# Fitting a helix to a DUF4926 protein

A phenylalanine ring sits on a β-strand of the target, a DUF4926 domain-containing protein from Cyanobacteriota. With an isoleucine and two tryptophans, it forms a nonpolar patch in a site that also carries several glutamates. Every structure and binding effect described here comes from computation, not experiment.

Target sequence: MSQPELFDIIELLVDLPNYHLRAGSQGAIVECFAEGEYEVEFANEEGETLELCTLSSEAFLVVWKASTKSWLSVSERLGAVLSRLSEERQQEVLEFARSVYSPEKSG

Starting minibinder, 79 residues: MSREVIEELARVAEEFMRWVAEEARERGSPEAKVIKLYFRAMRRYLFRRAEREGLTPETIQEEVEAIADDGEEWFRALQ

Here is the predicted structure of the unmutated complex.
């Protein structure tokens, strides 16, 4: 829902084989361009730069907001992904969610 | 050299340093991966913005280091 902003941390939703990056790789936005494009610097767990890529917002999910200095909740991240899916894919996610659903006991 | 650009670069670096100091006081330290990603993105932004405005690398380094002197203890803790 929120627009990606400078210094937000993002997570890839797709593989980028030309850069040897896989879905789930995390990076930070270093520049915001017009038309919903962003330059992202990806780093390993040690913080060493792996790649610098220009991506459309469709390729990634914001997971940490620099404006609030906080992680988005699982619920917020799930909602962002769902909003990008076709209705057919949304139904597949719902079916999976129902399959793992377990009513919580009191407390 | 544009004073407005230098002030913006200083403001960006100060925000990062202030956040790190606040996290250290409240939680001991923020998550190391977040610090490293944010710092690298901030540094790249500063150098690119300065380059587009024609600032020298020495000027950028001096401004970042001047701000970091107030948070030098934090930088050393990251190493």
């Amino acid at each position: 829902m929120s627009q990606p902003e400078l210094f937000d941390i993002i997570e890839l939703l797709v593989d980028l084989p030309n850069y040897h990056l896989r879905a789930g790789s995390q990076g930070a936005i270093v520049e915001c361009f017009a038309e919903g494009e962003y330059e992202v610097e990806f780093a390993n767990e040690e913080g060493e730069t792996l790649e610098l890529c220009t991506l459309s917002s469709e390729a990634f999910l914001v997971v940490w907001k620099a404006s609030t200095k906080s992680w988005l909740s699982v619920s917020e991240r799930l909602g962002a992904v769902l909003s990008r899916l076709s209705e057919e894919r949304q139904q597949e996610v719902l079916e999976f969610a129902r399959s793992v659903y377990s009513p919580e006991k009191s407390g | 050299m544009s004073r407005e650009v230098i002030e913006e670069l200083a403001r960006v670096a100060e925000e990062f340093m202030r956040w790190v100091a606040e996290e250290a006081r409240e939680r001991g330290s923020p998550e190391a991966k977040v610090i490293k990603l944010y710092f690298r993105a901030m540094r790249r932004y500063l150098f690119r913005r300065a380059e587009r405005e024609g600032l020298t690398p020495e000027t950028i380094q001096e401004e970042v280091e001047a701000i970091a002197d107030d948070g030098e203890e934090w930088f050393r803790a990251l190493q």

The binder's second helix lies across these strands. Its V34, L37 and Y38 cover target F7, I9 and W64, while R44, R48 and R52 pair with glutamates. Target residues are always marked "target"; all others belong to the binder. Each candidate is made from the best design so far, called the parent.

## K33H/M42Q

Problem: Where does K33H/M42Q land relative to the starting design?

Solution: Above it in predicted binding, so it becomes the parent. K33 only grazes target Q26, whereas H33 rests against target E45. Q42 keeps methionine's contact with target F7, and I35 now meets target W64. Either mutation could be responsible.

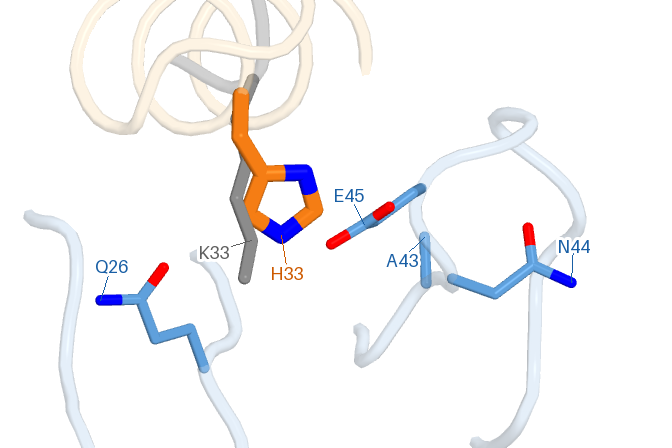
K33H near target Q26 and E45, with the old side chain gray, the new one orange and target residues blue. Here and below, any dashes link polar atoms that lie close in one sampled model; only those that persist from model to model count as bonds in the text.

## E15I/R48P

Problem: True or false: E15I/R48P would boost predicted affinity.

Solution: False; predicted affinity drops sharply. The salt bridges from E15, in helix 1, to target K69 and from R48 to target E31 and E39 disappear. Proline, which cannot donate a backbone hydrogen bond, probably also disturbs helix 2.

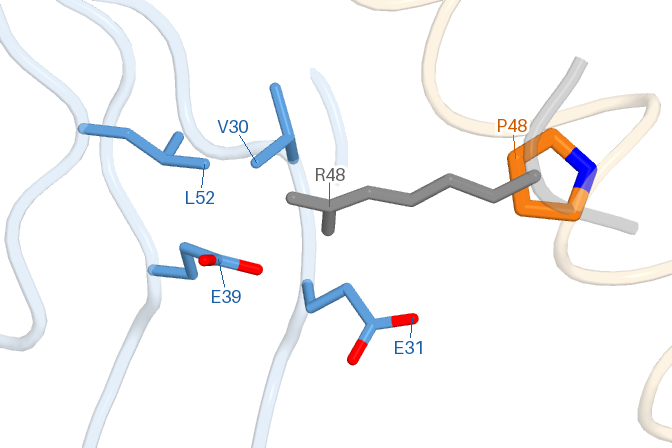
R48P near target V30, E31 and E39.

## E31A/H33I/Y38P

Problem: Is E31A/H33I/Y38P expected to bind worse?

Solution: Yes, much worse in the model. P38 still touches target F7 and W64 but lacks tyrosine's reach to target A66 and K69. The binder shifts, and V34 leaves both target tryptophans. A proline within the helix is the likeliest cause, though it is not tested alone.

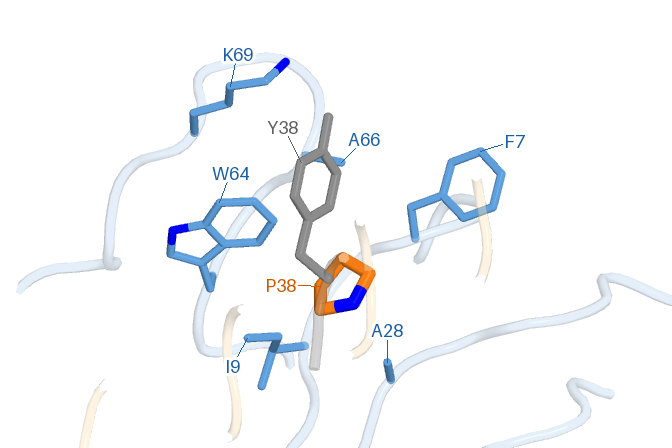
Y38P among target F7, I9, W64 and K69.

## Q42Y/Y45V/R48K

Problem: Would you call Q42Y/Y45V/R48K a gain or a loss for binding?

Solution: A predicted loss. Y42 stays on target F7, and K48 preserves both salt bridges. V45 trades target L6 and E31 for target V30, while A41 loses target F7. Valine, small and less suited to helices, may be a poor substitute for the ring.

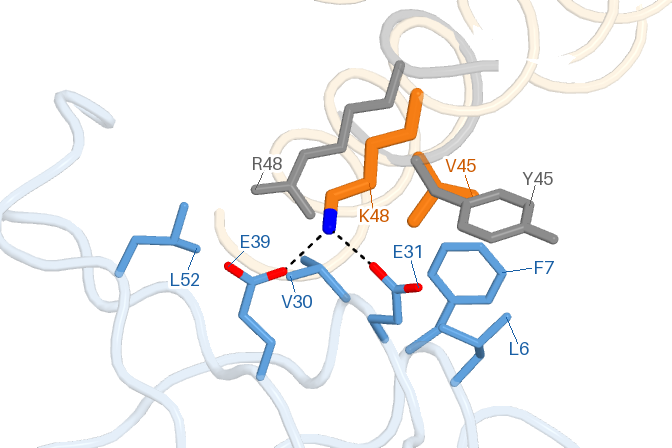
Y45V and R48K near target L6, F7, E31 and E39.

## E31S/H33R

Problem: Is it correct to say that E31S/H33R outperforms the parent?

Solution: No; computed binding is on par, and the parent stays. S31 gains a hydrogen bond to target W71, and R33 one to target Q26, but L37 loses target G27. The new bonds may merely replace bonds to water.

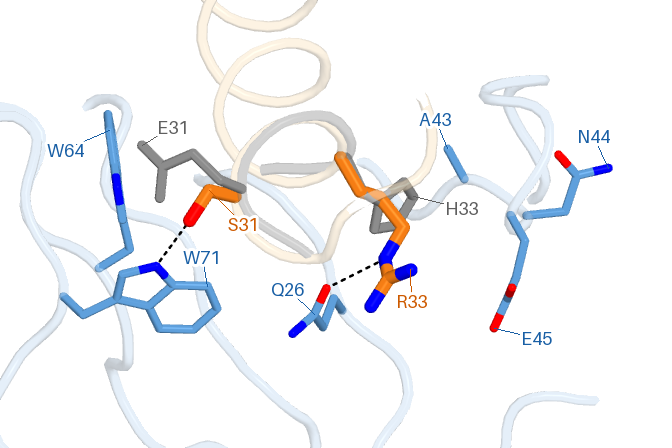
H33R and E31S near target Q26, E45 and W71.

## V34G/R40N

Problem: Where does V34G/R40N stand against the parent?

Solution: Far below it in predicted binding. Glycine has no side chain to fill valine's place against target I9, W64 and W71, and it tends to loosen helices. The shorter N40 gives up a salt bridge to target E41 and hydrogen bonds to target G47 and T49. Both losses may contribute.

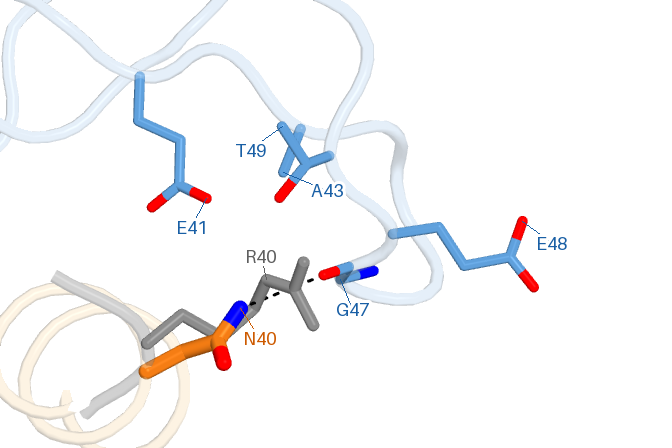
R40N near target E41, G47 and T49.

## L37F/R40E

Problem: True or false: L37F/R40E would raise modelled affinity.

Solution: False; modelled affinity falls steeply. F37 retains leucine's partners and adds target A28, yet A41 and R44 lose packing, so the ring may prop the helix away. E40 abandons arginine's bonds and brings a negative charge near target E41, which probably repels it.

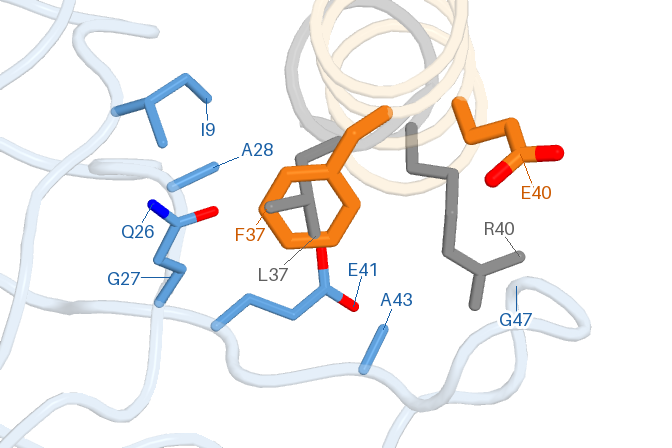
L37F and R40E near target I9, A28, E41 and G47.

## I35M/R40L/R43G

Problem: Is I35M/R40L/R43G predicted to bind worse?

Solution: No, it is expected to bind about equally, and the parent stays. M35 remains on target W64, and position 43 has no lasting contact either way. L40 lies against target G47 without arginine's polar bonds. Those seem dispensable here, although new contacts, including P30 on target W71, may compensate.

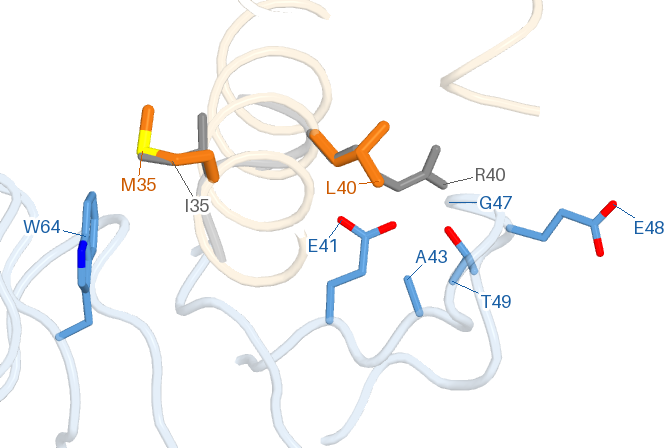
R40L and I35M near target E41, G47 and W64.

## L37E/R52P

Problem: In your view, is L37E/R52P a gain or a loss?

Solution: A large predicted loss, with no reliable placement of the binder. In the parent, L37 nestles against target I9, Q26, G27 and A43, while R52 only skims target E31. Burying a charge at 37 is probably costly, and proline may distort the helix.

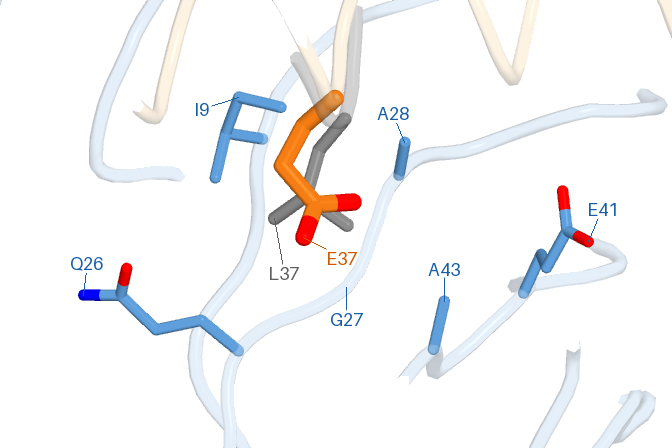
L37E near target I9, Q26, G27 and A43.

## H33R/I35M/W74F

Problem: Is it fair to say that H33R/I35M/W74F outperforms the parent?

Solution: Yes, predicted binding improves, and all three mutations carry forward. R33 only brushes target Q26 and E45, M35 stays on target W64, and P30 gains target W71. F74, in helix 4, has no lasting target contact. H33R and I35M each appear in an earlier neutral candidate, so W74F or the combination may matter; the contacts do not settle it.

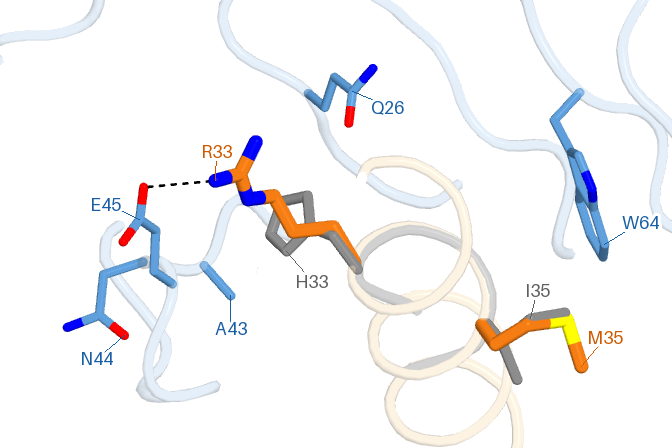
H33R and I35M near target Q26, E45 and W64.

## M1G/E26D/E51Q

Problem: Where does M1G/E26D/E51Q land relative to the parent?

Solution: Below it in computed binding. Neither loop position, 1 or 26, nor position 51 in helix 2 holds the target before or after. Elsewhere, M35 leaves target W64, and salt bridges to target K69 and E41 break, so the effect appears indirect.

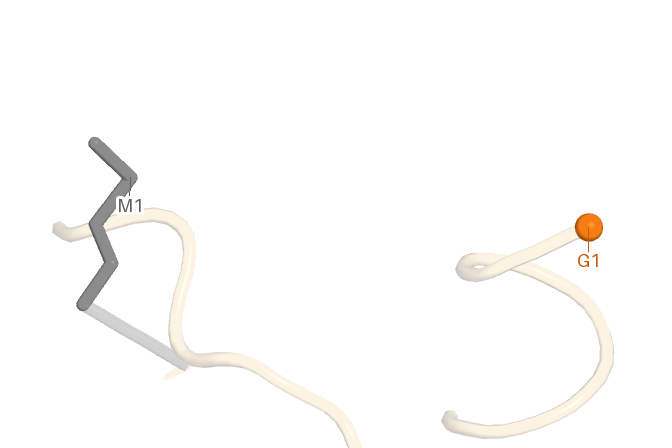
M1G, with the parent laid onto the new pose and no target residue close enough to draw.

## E31I/Y38N/R48A

Problem: True or false: E31I/Y38N/R48A would strengthen predicted binding.

Solution: False; predicted affinity goes down. I31 settles on target W71, and N38 hydrogen-bonds to the backbone of target F7. These additions apparently cannot repay the loss of tyrosine's broad packing and R48's salt bridges to target E31 and E39.

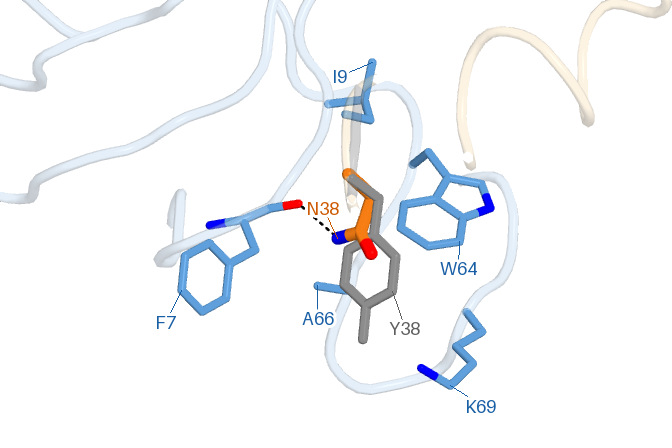
Y38N near target F7, W64 and K69.

## Y38I/Q79T

Problem: Is Y38I/Q79T expected to bind worse?

Solution: Yes, modelled binding weakens. I38 touches target I9 and W64 but misses target F7, A66 and K69, and E15 loses its salt bridge. The terminal Q79 has only faint contacts to lose, which suggests that position 38 needs a ring's breadth as well as nonpolar character.

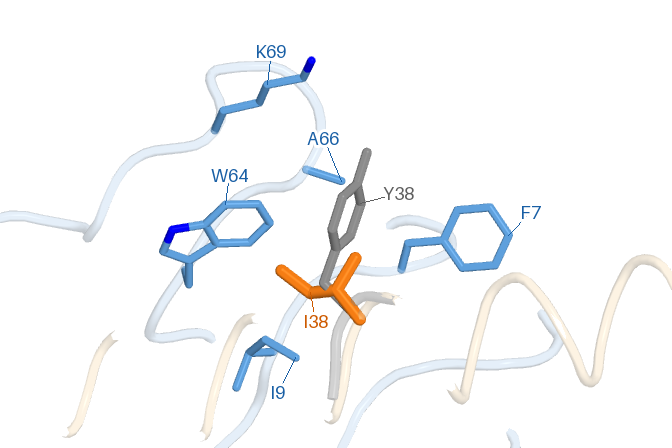
Y38I near target F7, I9 and W64.

## V34I/A41M/R44Y

Problem: Would you judge V34I/A41M/R44Y a gain or a loss?

Solution: A heavy predicted loss, leaving the binder's position uncertain. In the parent, A41 sits against target F7, where methionine may not fit. R44 lies along target V30 and L52 and forms a salt bridge with target E41, which tyrosine cannot make. I34 could add crowding at the target tryptophans.

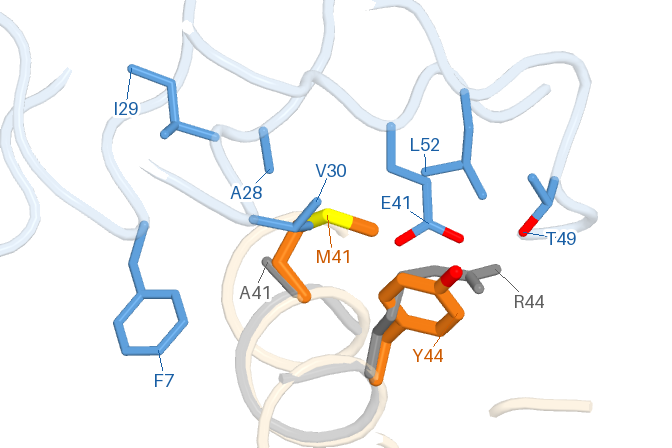
R44Y and A41M laid onto the parent's pose, near target F7, V30, E41 and L52.

## K36M/Q61R/E62R

Problem: Is it correct that K36M/Q61R/E62R outperforms the parent?

Solution: Yes, it is predicted to bind better and becomes the parent. None of these positions, 36 in helix 2 or 61 and 62 in helix 3, keeps a target contact, although R52 regains its salt bridge to target E31. The more positive net charge may suit this acidic target.

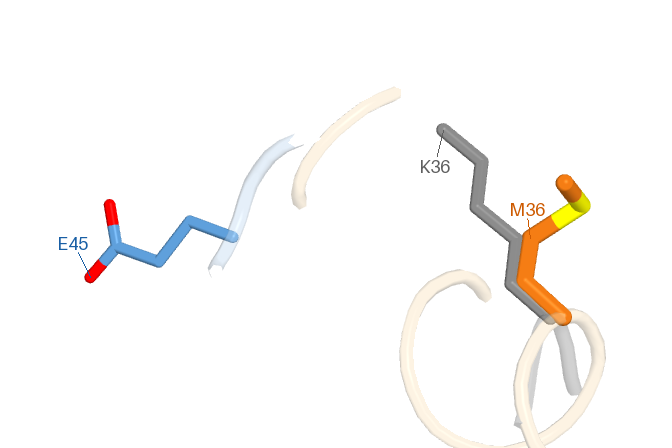
K36M near target E45.

## E31F/A41I

Problem: Where does E31F/A41I rank against the parent?

Solution: Far below it in predicted binding, with no dependable bound arrangement. The parent's E31 only grazes target W71, whereas A41 lies against target F7. Both candidates that enlarge position 41 lose a defined pose, suggesting limited room, though neither changes it alone.

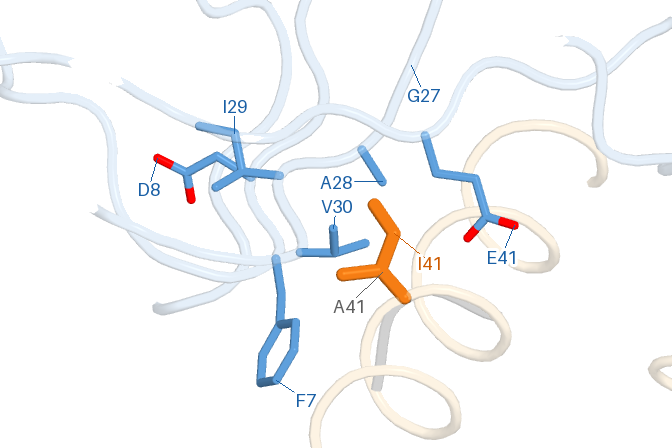
A41I laid onto the parent's pose, near target F7, A28 and V30.

## R33K/Q42M/R61Q

Problem: True or false: R33K/Q42M/R61Q would boost computed affinity.

Solution: False; computed affinity declines with these returns to starting residues. K33 has a lighter hold on target E45, M42 still meets target F7, and Q61 removes a positive charge outside the interface. E15 also loses target K69, and Y45 loses target E31. Several small costs may add up.

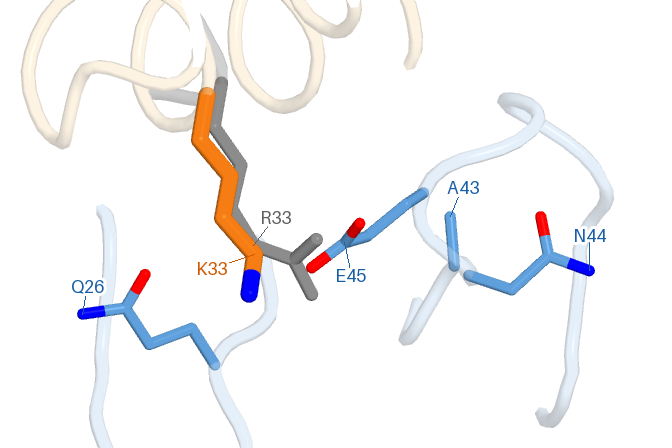
R33K near target Q26 and E45.

## E15L/R33W/Q42M

Problem: Is E15L/R33W/Q42M predicted to bind worse?

Solution: No, about equally in the model, so the parent stays. W33 hydrogen-bonds to target Q26 and covers target N44 and E45, perhaps offsetting the lost salt bridge from E15 to target K69. M42 keeps its place on target F7.

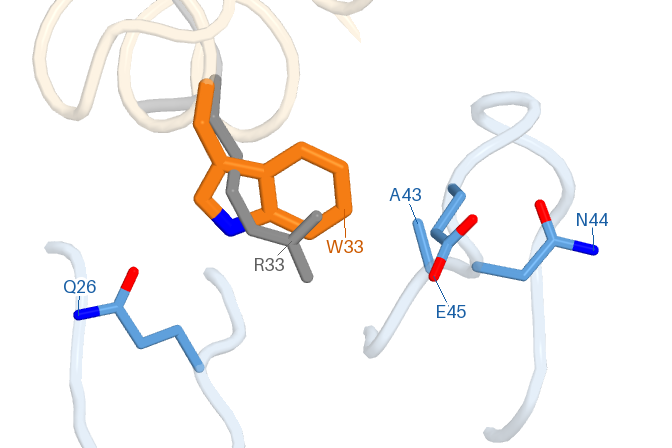
R33W near target Q26, N44 and E45.

## What this target wants

The best design carries K33R/I35M/K36M/M42Q/Q61R/E62R/W74F and is predicted to bind far better than the start.

Final sequence: MSREVIEELARVAEEFMRWVAEEARERGSPEARVMMLYFRAQRRYLFRRAEREGLTPETIRREVEAIADDGEEFFRALQ

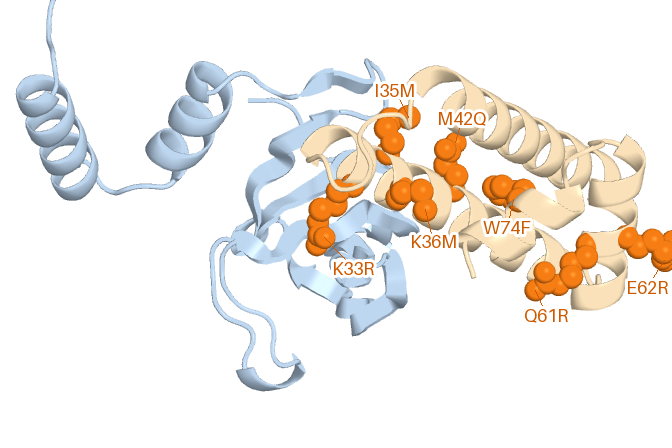
The final complex, with the target pale blue, the binder pale orange and side chains that differ from the start as orange spheres.

The predictions favor an unbroken helix with a closely fitted nonpolar face: valine at 34 against target I9, W64 and W71, leucine at 37 on target I9, tyrosines at 38 and 45 on target F7, and a small alanine at 41. Arginines at 44, 48 and 52 complement target E41, E39 and E31, and added positive charge elsewhere may help. Positions 33, 35 and 42 appear more tolerant, and 40 accepts leucine in one combination.

The predictions disfavor proline in this helix, glycine at 34, acidic residues at 37 or 40, smaller replacements for the tyrosines, and bulk at 41. Because every candidate combines mutations, each of these preferences remains an inference.